Designing a minibinder against sponge RRN3

The target is RNA polymerase I-specific transcription initiation factor RRN3-like isoform X1 from Halichondria panicea, possibly a single domain of it: MSNESAEKMDVMMTVLLNHFHSLCYNDAGVLLVDLARHFLTLLLKIFDRMVFPTHACSHVQFLLFRLTSLHESFPGIFLDFLWEKFQDFNTPAVLRQTCAAYIASYIARSKFIPMMMAKLCLSIMMRRIHEYLDGCSPDNMKPEVKLHGPFFSLCQAVFYVFVFRHKALLDSPDGLKFSRQLNFERVISSRLNPLKVCLPTVVEVFASITNHHEIVFCYSILEQNKRLILSTLVVTPEVKVQQQEQANLLDCYFPFDPYCLKRSSLYVQSLYQEWEEMEIAELEDDHSSMASSLPNSLPMTTSLDSSLPYSVSPS

The starting binder has 63 residues: SALDEFLDRAREELEEAEEAGEPELTVYYKMLRNILKAIAIDMGGPEEIERLIERLRRVFESN

Backbone model:
Amino acid sequence: MSNESAEKMDVMMTVLLNHFHSLCYNDAGVLLVDLARHFLTLLLKIFDRMVFPTHACSHVQFLLFRLTSLHESFPGIFLDFLWEKFQDFNTPAVLRQTCAAYIASYIARSKFIPMMMAKLCLSIMMRRIHEYLDGCSPDNMKPEVKLHGPFFSLCQAVFYVFVFRHKALLDSPDGLKFSRQLNFERVISSRLNPLKVCLPTVVEVFASITNHHEIVFCYSILEQNKRLILSTLVVTPEVKVQQQEQANLLDCYFPFDPYCLKRSSLYVQSLYQEWEEMEIAELEDDHSSMASSLPNSLPMTTSLDSSLPYSVSPS
Amino acid sequence: SALDEFLDRAREELEEAEEAGEPELTVYYKMLRNILKAIAIDMGGPEEIERLIERLRRVFESN
């Protein structure tokens, strides 16, 4: 987006974000819940036609982020919409992957979503992941994004939400027990190998957190995956390796990555969870020292803290 | 009517954004046109439309 278009976008976003408040509240400052819910259903129909199928929107979807923050029942409406789209096999695979990215970034970045809802969403997504593995034959277990894209995007969504919410989730015995019952071991050790396909920065943080809390041990798989990549680099020219890796990349687009427009951000920033750096205690594990060096050696900005909102789209 | 006037202005801004190769700004104006129609048909009375039109008028008059 050019600087002139970004300034125009910023002013125009401010108009609608400001108007939604005046539309949904009466003169006494009380939320008109039924009116706001009706407007949310209308806005979702517009989103479905105009925003959802458009690749790499970075700001306009925050109209929904703001509107769904107004009442405790509204996040569920949006999440149900996204989940139904994800489950609909008539939806193209690339758009099903986009649903998973919407779900992940929405839950991770929304301060107004309670932990109980985040746990419910993690359960539902993990149940679908396990069902997917139950339905795979050994011949159909190749770790190829063009074959299993929606599965990989759902695994990434789970890792993303878990990482962003881990402090609150694991701060209680109930949350720790819940996390162990998700059975990450089966998923990460499957032949589909989601730790190889998912965004490396998310995977490294996931590995560190889950090892520290004794939920799952990822590092043997991460080490094996690194050896496979290094073996490919030695045998294959660098250009061929980059083309193969790009062809098997999961889309790194997260629709609720940081909102960058200065004026209109005033309606978003108080509701928005920024990425916090990992605490030193999470990095004290001997196995995490190898994992942490890989994120530190990556020159590209990640979606967790990215100033580059667009990366690679799946095909 | 004022609503028809702003639907036309939003269409002109949409076409301008398309010609400039700005896909997100194009999407915004498509959304704006549909939001204006939804508010007119399903949401508030004339006061809500007038409030939104007032805000839009201020934006379109300023750079």
């Amino acid at each position: 987006m050019s600087n002139e278009s970004a300034e125009k976008m910023d002013v125009m976003m401010t108009v609608l974000l400001n108007h939604f408040h005046s539309l949904c509240y009466n003169d006494a400052g009380v939320l008109l819940v039924d009116l706001a819910r009706h407007f949310l259903t209308l806005l979702l129909k517009i989103f479905d036609r105009m925003v959802f199928p458009t690749h790499a929107c970075s700001h306009v979807q925050f109209l929904l982020f703001r509107l769904t923050s107004l009442h405790e029942s509204f996040p569920g409406i949006f999440l149900d919409f996204l989940w139904e789209k994800f489950q609909d096999f008539n939806t193209p695979a690339v758009l099903r992957q986009t649903c998973a990215a919407y779900i992940a970034s929405y839950i991770a970045r929304s301060k107004f979503i309670p932990m109980m809802m985040a746990k419910l969403c993690l359960s539902i997504m993990m149940r679908r992941i396990h069902e997917y593995l139950d339905g795979c034959s050994p011949d159909n277990m190749k770790p190829e994004v063009k074959l299993h894209g929606p599965f990989f995007s759902l695994c990434q969504a789970v890792f993303y939400v878990f990482v962003f919410r881990h402090k609150a989730l694991l701060d209680s015995p109930d949350g720790l027990k819940f996390s162990r019952q998700l059975n990450f071991e089966r998923v990460i050790s499957s032949r589909l190998n989601p730790l190889k396909v998912c965004l490396p920065t998310v995977v490294e943080v996931f590995a560190s957190i889950t090892n520290h809390h004794e939920i799952v041990f990822c590092y043997s798989i991460l080490e094996q995956n690194k050896r496979l990549i290094l073996s490919t680099l030695v045998v294959t020219p660098e250009v061929k390796v980059q083309q193969q890796e790009q062809a098997n990349l999961l889309d790194c687009y997260f629709p609720f990555d940081p909102y960058c427009l200065k004026r209109s951000s005033l309606y978003v920033q108080s509701l928005y969870q920024e990425w916090e750096e990992m605490e030193i205690a999470e990095l004290e594990d001997d196995h995490s020292s190898m994992a942490s060096s890989l994120p530190n050696s990556l020159p590209m900005t990640t979606s967790l803290d990215s100033s580059l909102p667009y990366s690679v789209s799946p095909s | 009517s004022a609503l028809d006037e702003f639907l036309d202005r939003a269409r002109e801004e949409l076409e301008e954004a398309e010609e400039a190769g700005e896909p997100e700004l194009t999407v915004y104006y498509k959304m704006l046109r549909n939001i204006l129609k939804a508010i007119a048909i399903d949401m508030g009375g004339p006061e809500e439309i007038e409030r939104l039109i007032e805000r839009l008028r201020r934006v379109f008059e300023s750079n």

The site is a largely helical, hydrophobic surface near the target's N-terminus, including Met9, Met12, Val15, Leu16, Phe39 and Ile46, with polar residues around it. All structures and binding effects here are computed predictions, and none comes from experiment. Every substitution is in the binder, and each mutant is built on and compared with the incumbent, the best design so far.

1. What does p.Val59Ile do in helix 3? The mutant ranks lower. Isoleucine keeps valine's contacts with target Val11 and Met12 and adds Val15, while binder Glu22 loses target Met1. The extra hydrophobic contact brings no predicted benefit.

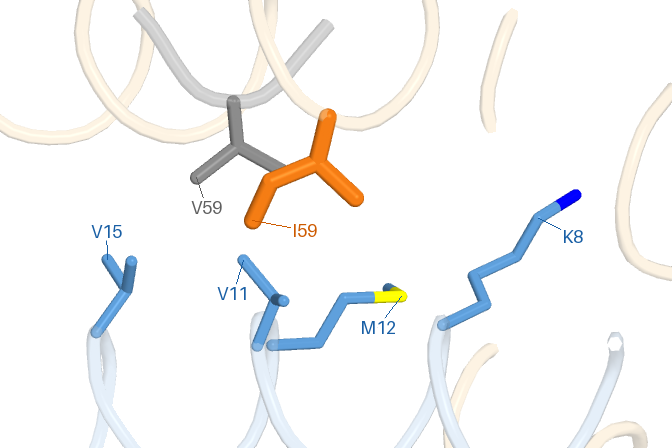
Binder p.Val59Ile near target Val11, Met12 and Val15, with the old side chain gray, the new one orange and target residues blue. Each close-up shows one of several predicted models, with close polar atoms joined by dashes; the text counts only contacts that most of the models share.

2. How does p.Met31Phe fare in helix 2? By the model, it is less likely to bind. Methionine lies against target Ile46, Val51, Val60 and Leu63; phenylalanine trades Val51 for Leu43, and neighboring contacts rearrange. A rigid ring may fit this hollow less well than a flexible chain.

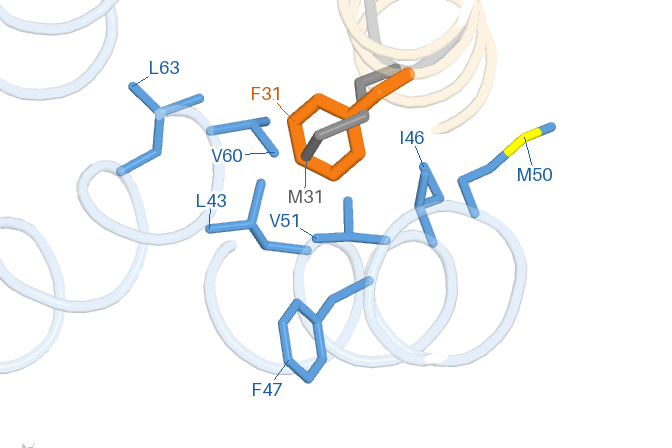
Binder p.Met31Phe among target Leu43, Ile46, Val51, Val60 and Leu63.

3. What follows from p.Arg55Glu in helix 3? It ranks below the incumbent. Arginine rests on target Val15 and hydrogen-bonds to His19, whereas glutamate only grazes Val15. The shorter, oppositely charged side chain apparently cannot do either job.

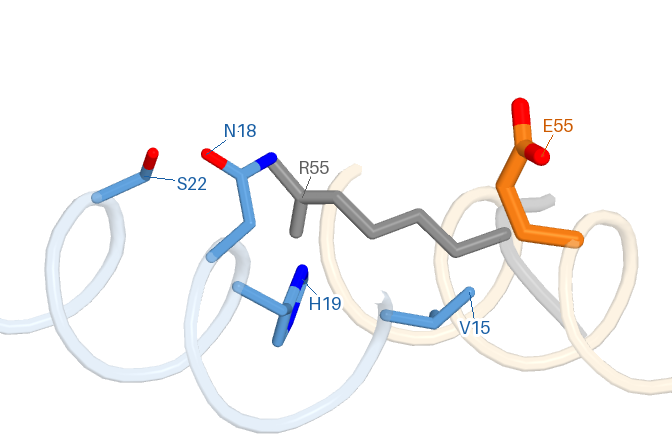
Binder p.Arg55Glu beside target Val15 and His19.

4. And p.Met31Leu? This mutant ranks lower. Of methionine's target partners, leucine retains only Ile46. Together with the phenylalanine result, this suggests that the hollow suits a long, unbranched side chain.

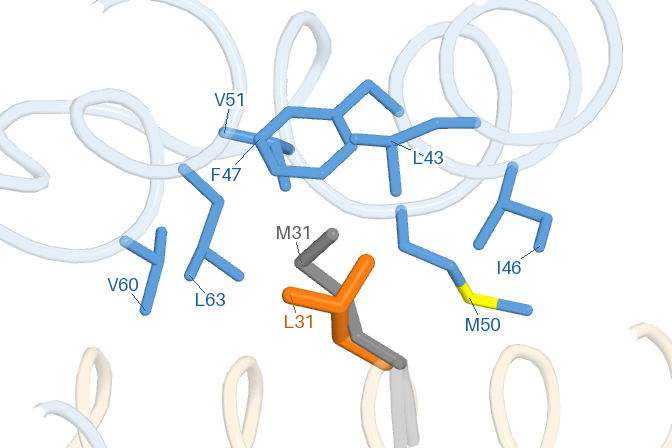
Binder p.Met31Leu among target Ile46, Val51, Val60 and Leu63.

5. What happens with p.Glu22Tyr, in the loop before helix 2? Binding becomes far less likely, by the model. Glutamate touches target Met1 and hydrogen-bonds to Ser2 and Ser5. The mutant cannot be placed reliably, so its contacts are unknown, but losing those bonds is a plausible cause.

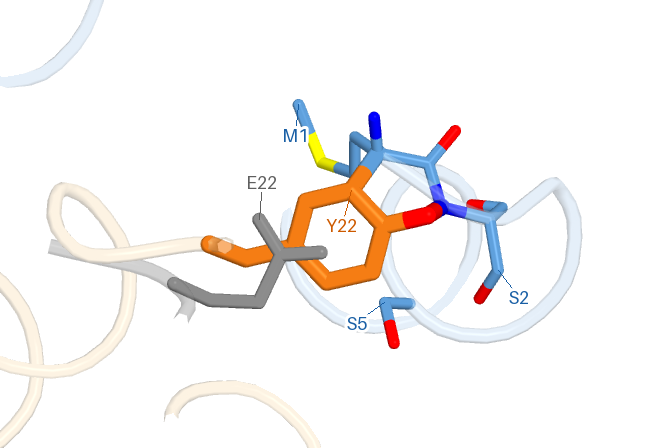
Binder p.Glu22Tyr with target Met1, Ser2 and Ser5.

6. How does p.Glu22Leu compare? It ranks far lower than the incumbent. Leucine merely brushes target Ser5, and its side chain cannot hydrogen-bond. Both replacements remove the carboxylate, which probably anchors the loop in this pose.

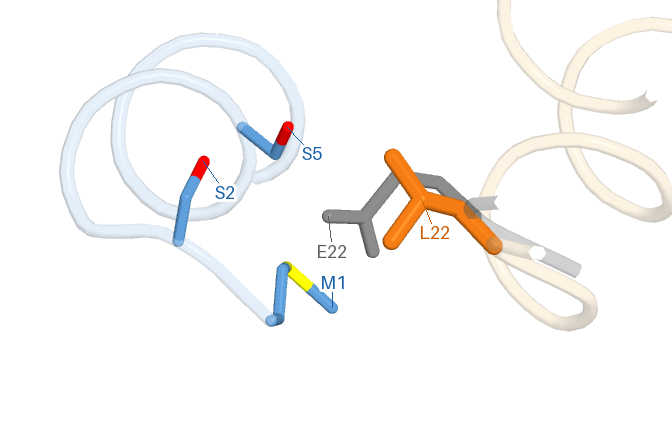
Binder p.Glu22Leu with target Met1, Ser2 and Ser5.

7. What about p.Tyr28His with p.Met43Ile, both in helix 2? The pair ranks lower. Histidine gains target Val60 but gives up tyrosine's contact with Leu16 and hydrogen bond to the Met12 backbone. Isoleucine keeps methionine's partners, including target Leu35 and Phe39. The visible losses center on position 28, though neither substitution is tested alone.

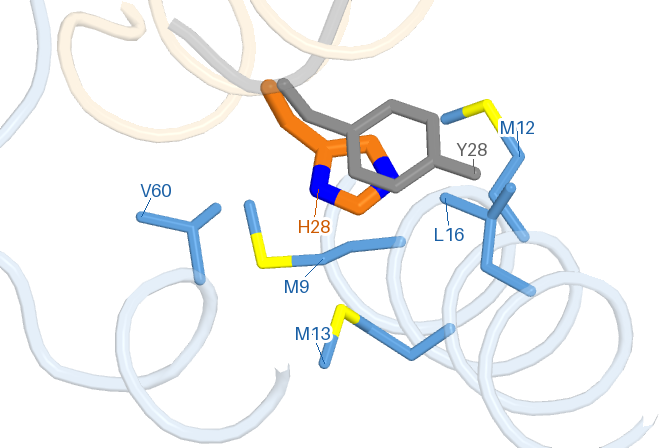
Binder p.Tyr28His near target Met9, Met12, Met13, Leu16 and Val60.

8. Where do p.Val59Leu and p.Phe60Trp leave helix 3? The model makes this mutant less likely to bind. Leucine keeps target Val11 and exchanges Met12 for Val15, while tryptophan, like phenylalanine, touches only Met12. The added bulk may fit poorly, but the effect cannot be divided between the two.

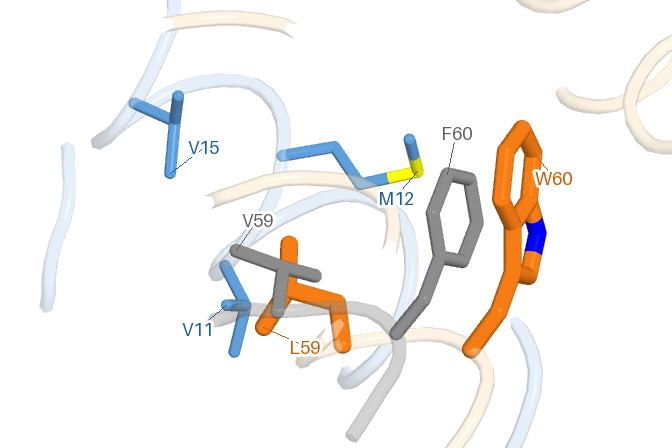
Binder p.Val59Leu and p.Phe60Trp beside target Val11, Met12 and Val15.

9. What comes of p.Glu15Arg in helix 1 with p.Tyr29Phe in helix 2? The mutant ranks higher and becomes the incumbent, so both substitutions carry forward. Position 15 has no lasting target contact before or after. Phenylalanine keeps tyrosine's contact with target Met12 and adds Lys8, perhaps against its hydrocarbon stem. Either substitution, or both, could be responsible.

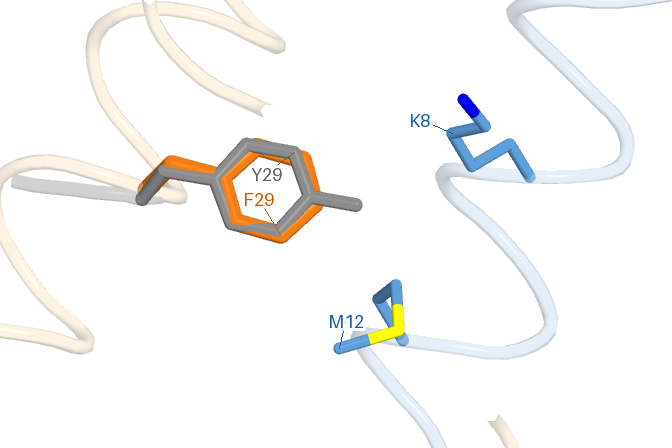
Binder p.Tyr29Phe beside target Lys8 and Met12.

10. How does p.Val59Ile fare on this new background? It ranks much lower. Here valine and isoleucine both touch target Val11 and Val15, while binder Glu22 loses target Met1 and binder Arg55 no longer leans on His19. The larger residue may nudge the binder, though the contacts hardly explain so large a drop.

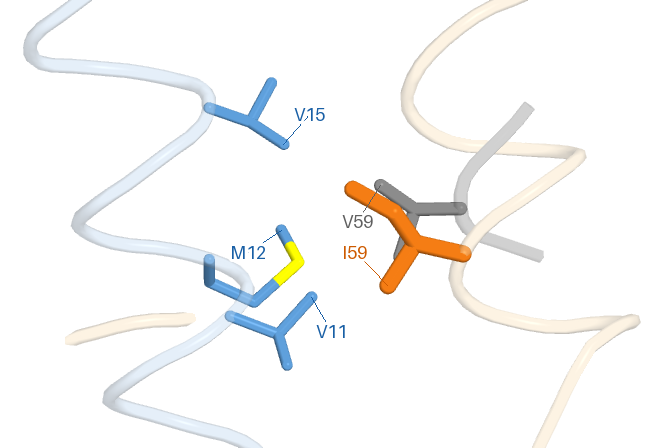
Binder p.Val59Ile near target Val11, Met12 and Val15.

11. What if p.Leu52Ile accompanies p.Val59Ile in helix 3? By the model, the pair is far less likely to bind. Position 52 keeps target His19 but loses Leu16, position 59 moves from Val15 to Met12, and binder Glu22 loses part of its hold. Since p.Val59Ile alone also drops sharply, the role of p.Leu52Ile is unclear.

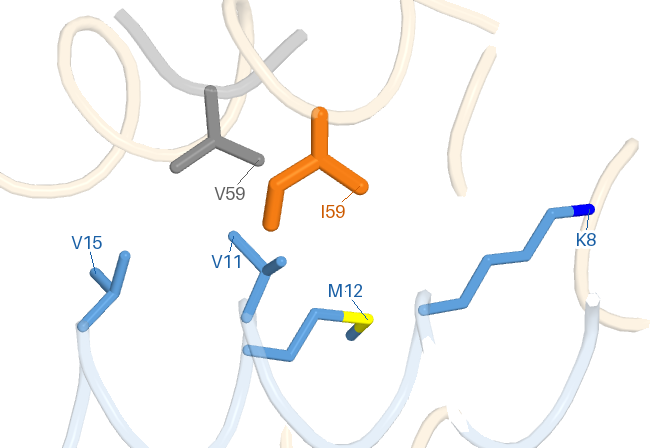
Binder p.Val59Ile with target Lys8, Val11, Met12 and Val15.

12. What is the effect of p.Arg51Met in helix 3? The mutant ranks lower. Arginine skims target His19 and Ser22, but methionine makes no persistent contact, and binder Arg55 stops resting against His19.

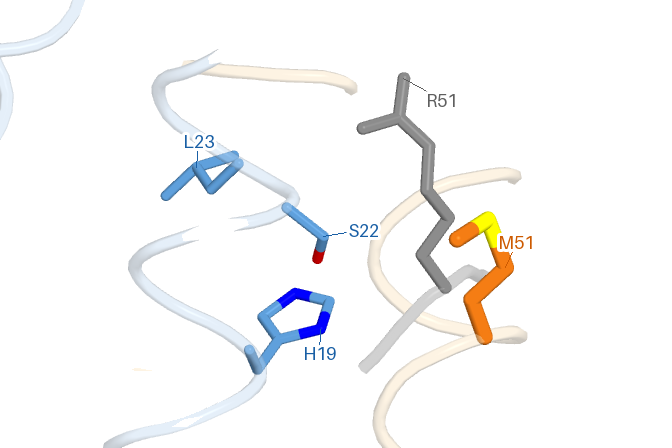
Binder p.Arg51Met near target His19 and Ser22.

13. And p.Arg51Glu? Binding is less likely, by the model. Glutamate also has no stable target partner; binder Arg55 loses target His19, including the hydrogen bond, and binder Val59 loses Val15. Both replacements suggest that Arg51 helps position this helix despite its light contact.

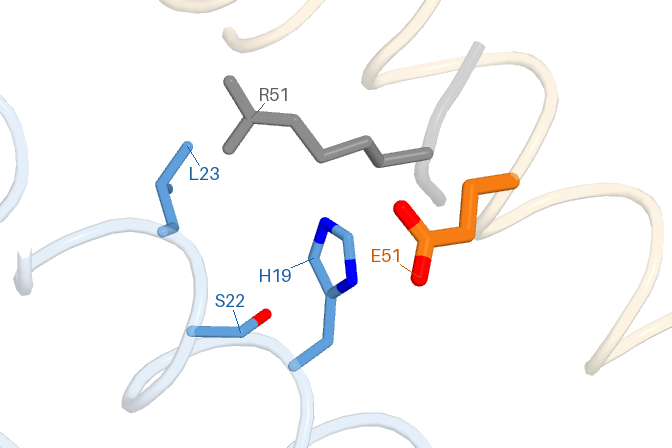
Binder p.Arg51Glu near target His19 and Ser22.

14. How do p.Ile39Asn in helix 2 and p.Leu52Asn in helix 3 fare together? They rank far lower. In the incumbent, Ile39 lightly touches target His19 and Phe39, and Leu52 meets Leu16 and His19. The mutant has no dependable predicted placement. Polar amides could disrupt the hydrophobic interface or the binder's own core, and their effects are not separated.

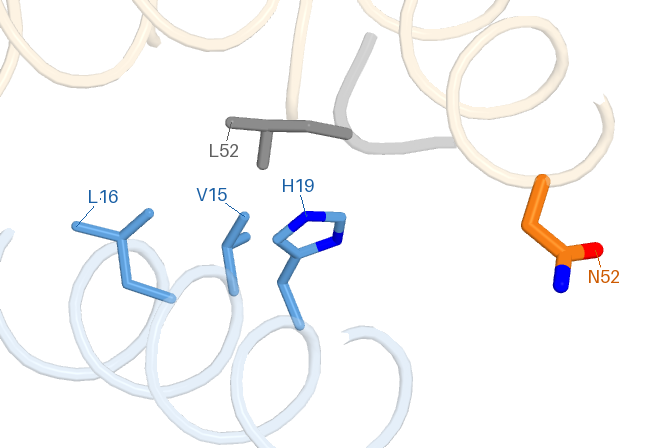
Binder p.Leu52Asn near target Val15, Leu16 and His19, with the mutant laid onto the earlier design's pose.

15. What results from p.Tyr28Phe with p.Leu52Val? The model rates the pair much less likely to bind. Phenylalanine preserves tyrosine's hydrophobic contacts but lacks the hydroxyl to bond with the target's Met12 backbone. The shorter valine keeps target His19 and loses Leu16. Either loss could matter.

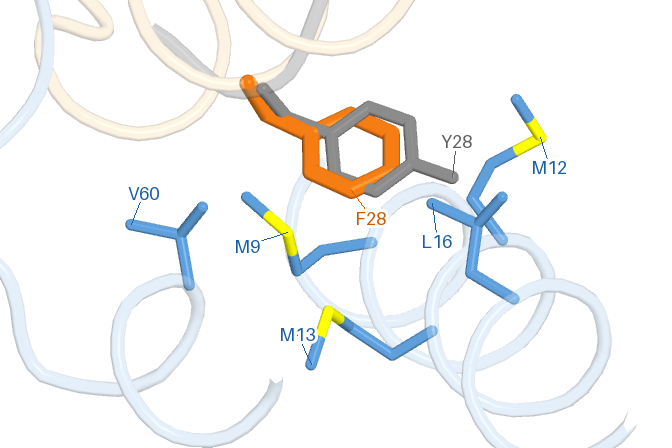
Binder p.Tyr28Phe among target Met9, Met12, Met13, Leu16 and Val60.

16. What does p.Ile35Phe do in helix 2? The mutant falls far lower in rank. Isoleucine touches target Leu43, while phenylalanine meets Phe20, Phe39 and Ile46 instead. Binder Met31 loses target Val51, and binder Met43 loses Leu23 and Leu42, suggesting that the ring wedges its neighbors away.

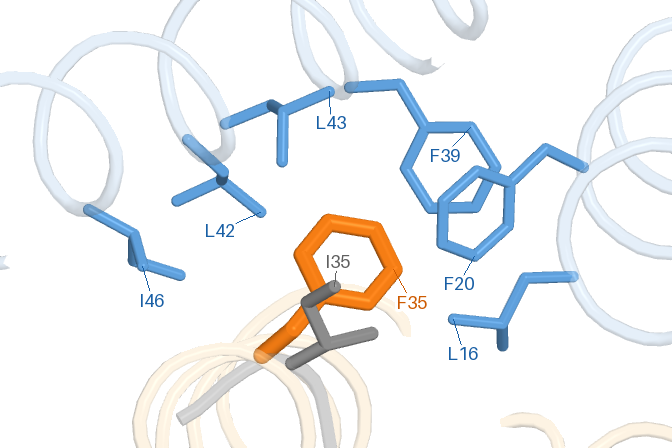
Binder p.Ile35Phe among target Phe20, Phe39, Leu43 and Ile46.

17. What about p.Glu18Ala in helix 1? It ranks far higher and is kept. Neither residue holds a contact with the target, yet the pose shifts: binder Leu3 gains target Leu42, and binder Leu7 gains Lys45 and Ile46. Binder Glu13 loses its salt bridge to target Lys8, and binder Glu22 loses Met1 and its bond to the Ser2 backbone. Removing a charge or favoring the helix might promote this arrangement, but local contacts offer no explanation.

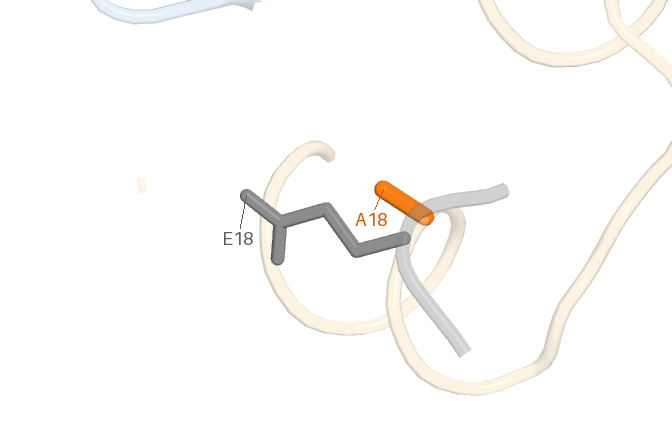
Binder p.Glu18Ala, with the old binder laid onto the new pose and no target residue close enough to draw.

The best design overall carries p.Glu15Arg, p.Glu18Ala and p.Tyr29Phe, ranks far higher than the start and has a confidently predicted interface: SALDEFLDRAREELREAAEAGEPELTVYFKMLRNILKAIAIDMGGPEEIERLIERLRRVFESN

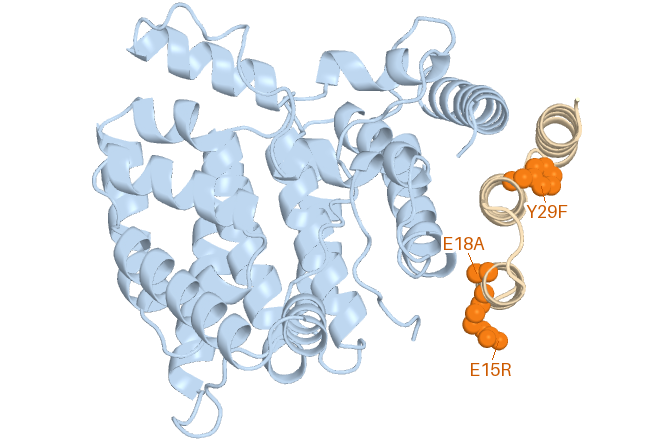
The final complex, with the target pale blue, the binder pale orange and side chains that differ from the start as orange spheres.

What does this target want from a binder? The predictions favor a broad, close-fitting hydrophobic face. In the final pose, binder Leu32, Phe29 and Leu56 cover target Met12, while binder Met31 meets Met50, Val51 and Val60, binder Ile35 meets Leu16 and Ile46, and binder Met43 meets Phe39 and Leu42. Binder Leu52 and Val59 lie along the target's first helix. Polar contacts border this face: binder Asp4 and Asp8 form salt bridges with target Lys45 and Arg49, and binder Tyr28 hydrogen-bonds to Ser58.

The comparisons favor flexible methionine at binder position 31, isoleucine at 35, compact valine at 59 and arginine at 51 and 55. Evidence for Tyr28, Phe29 and Leu52 comes only from paired substitutions. Ala18 is favored although it makes no steady target contact. The predictions argue against rings at 31 or 35, extra bulk at 59 and asparagine at 39 and 52 together. These preferences come from before the pose shift and may not all transfer: Glu22 appears important in the earlier pose, yet is absent from the final interface.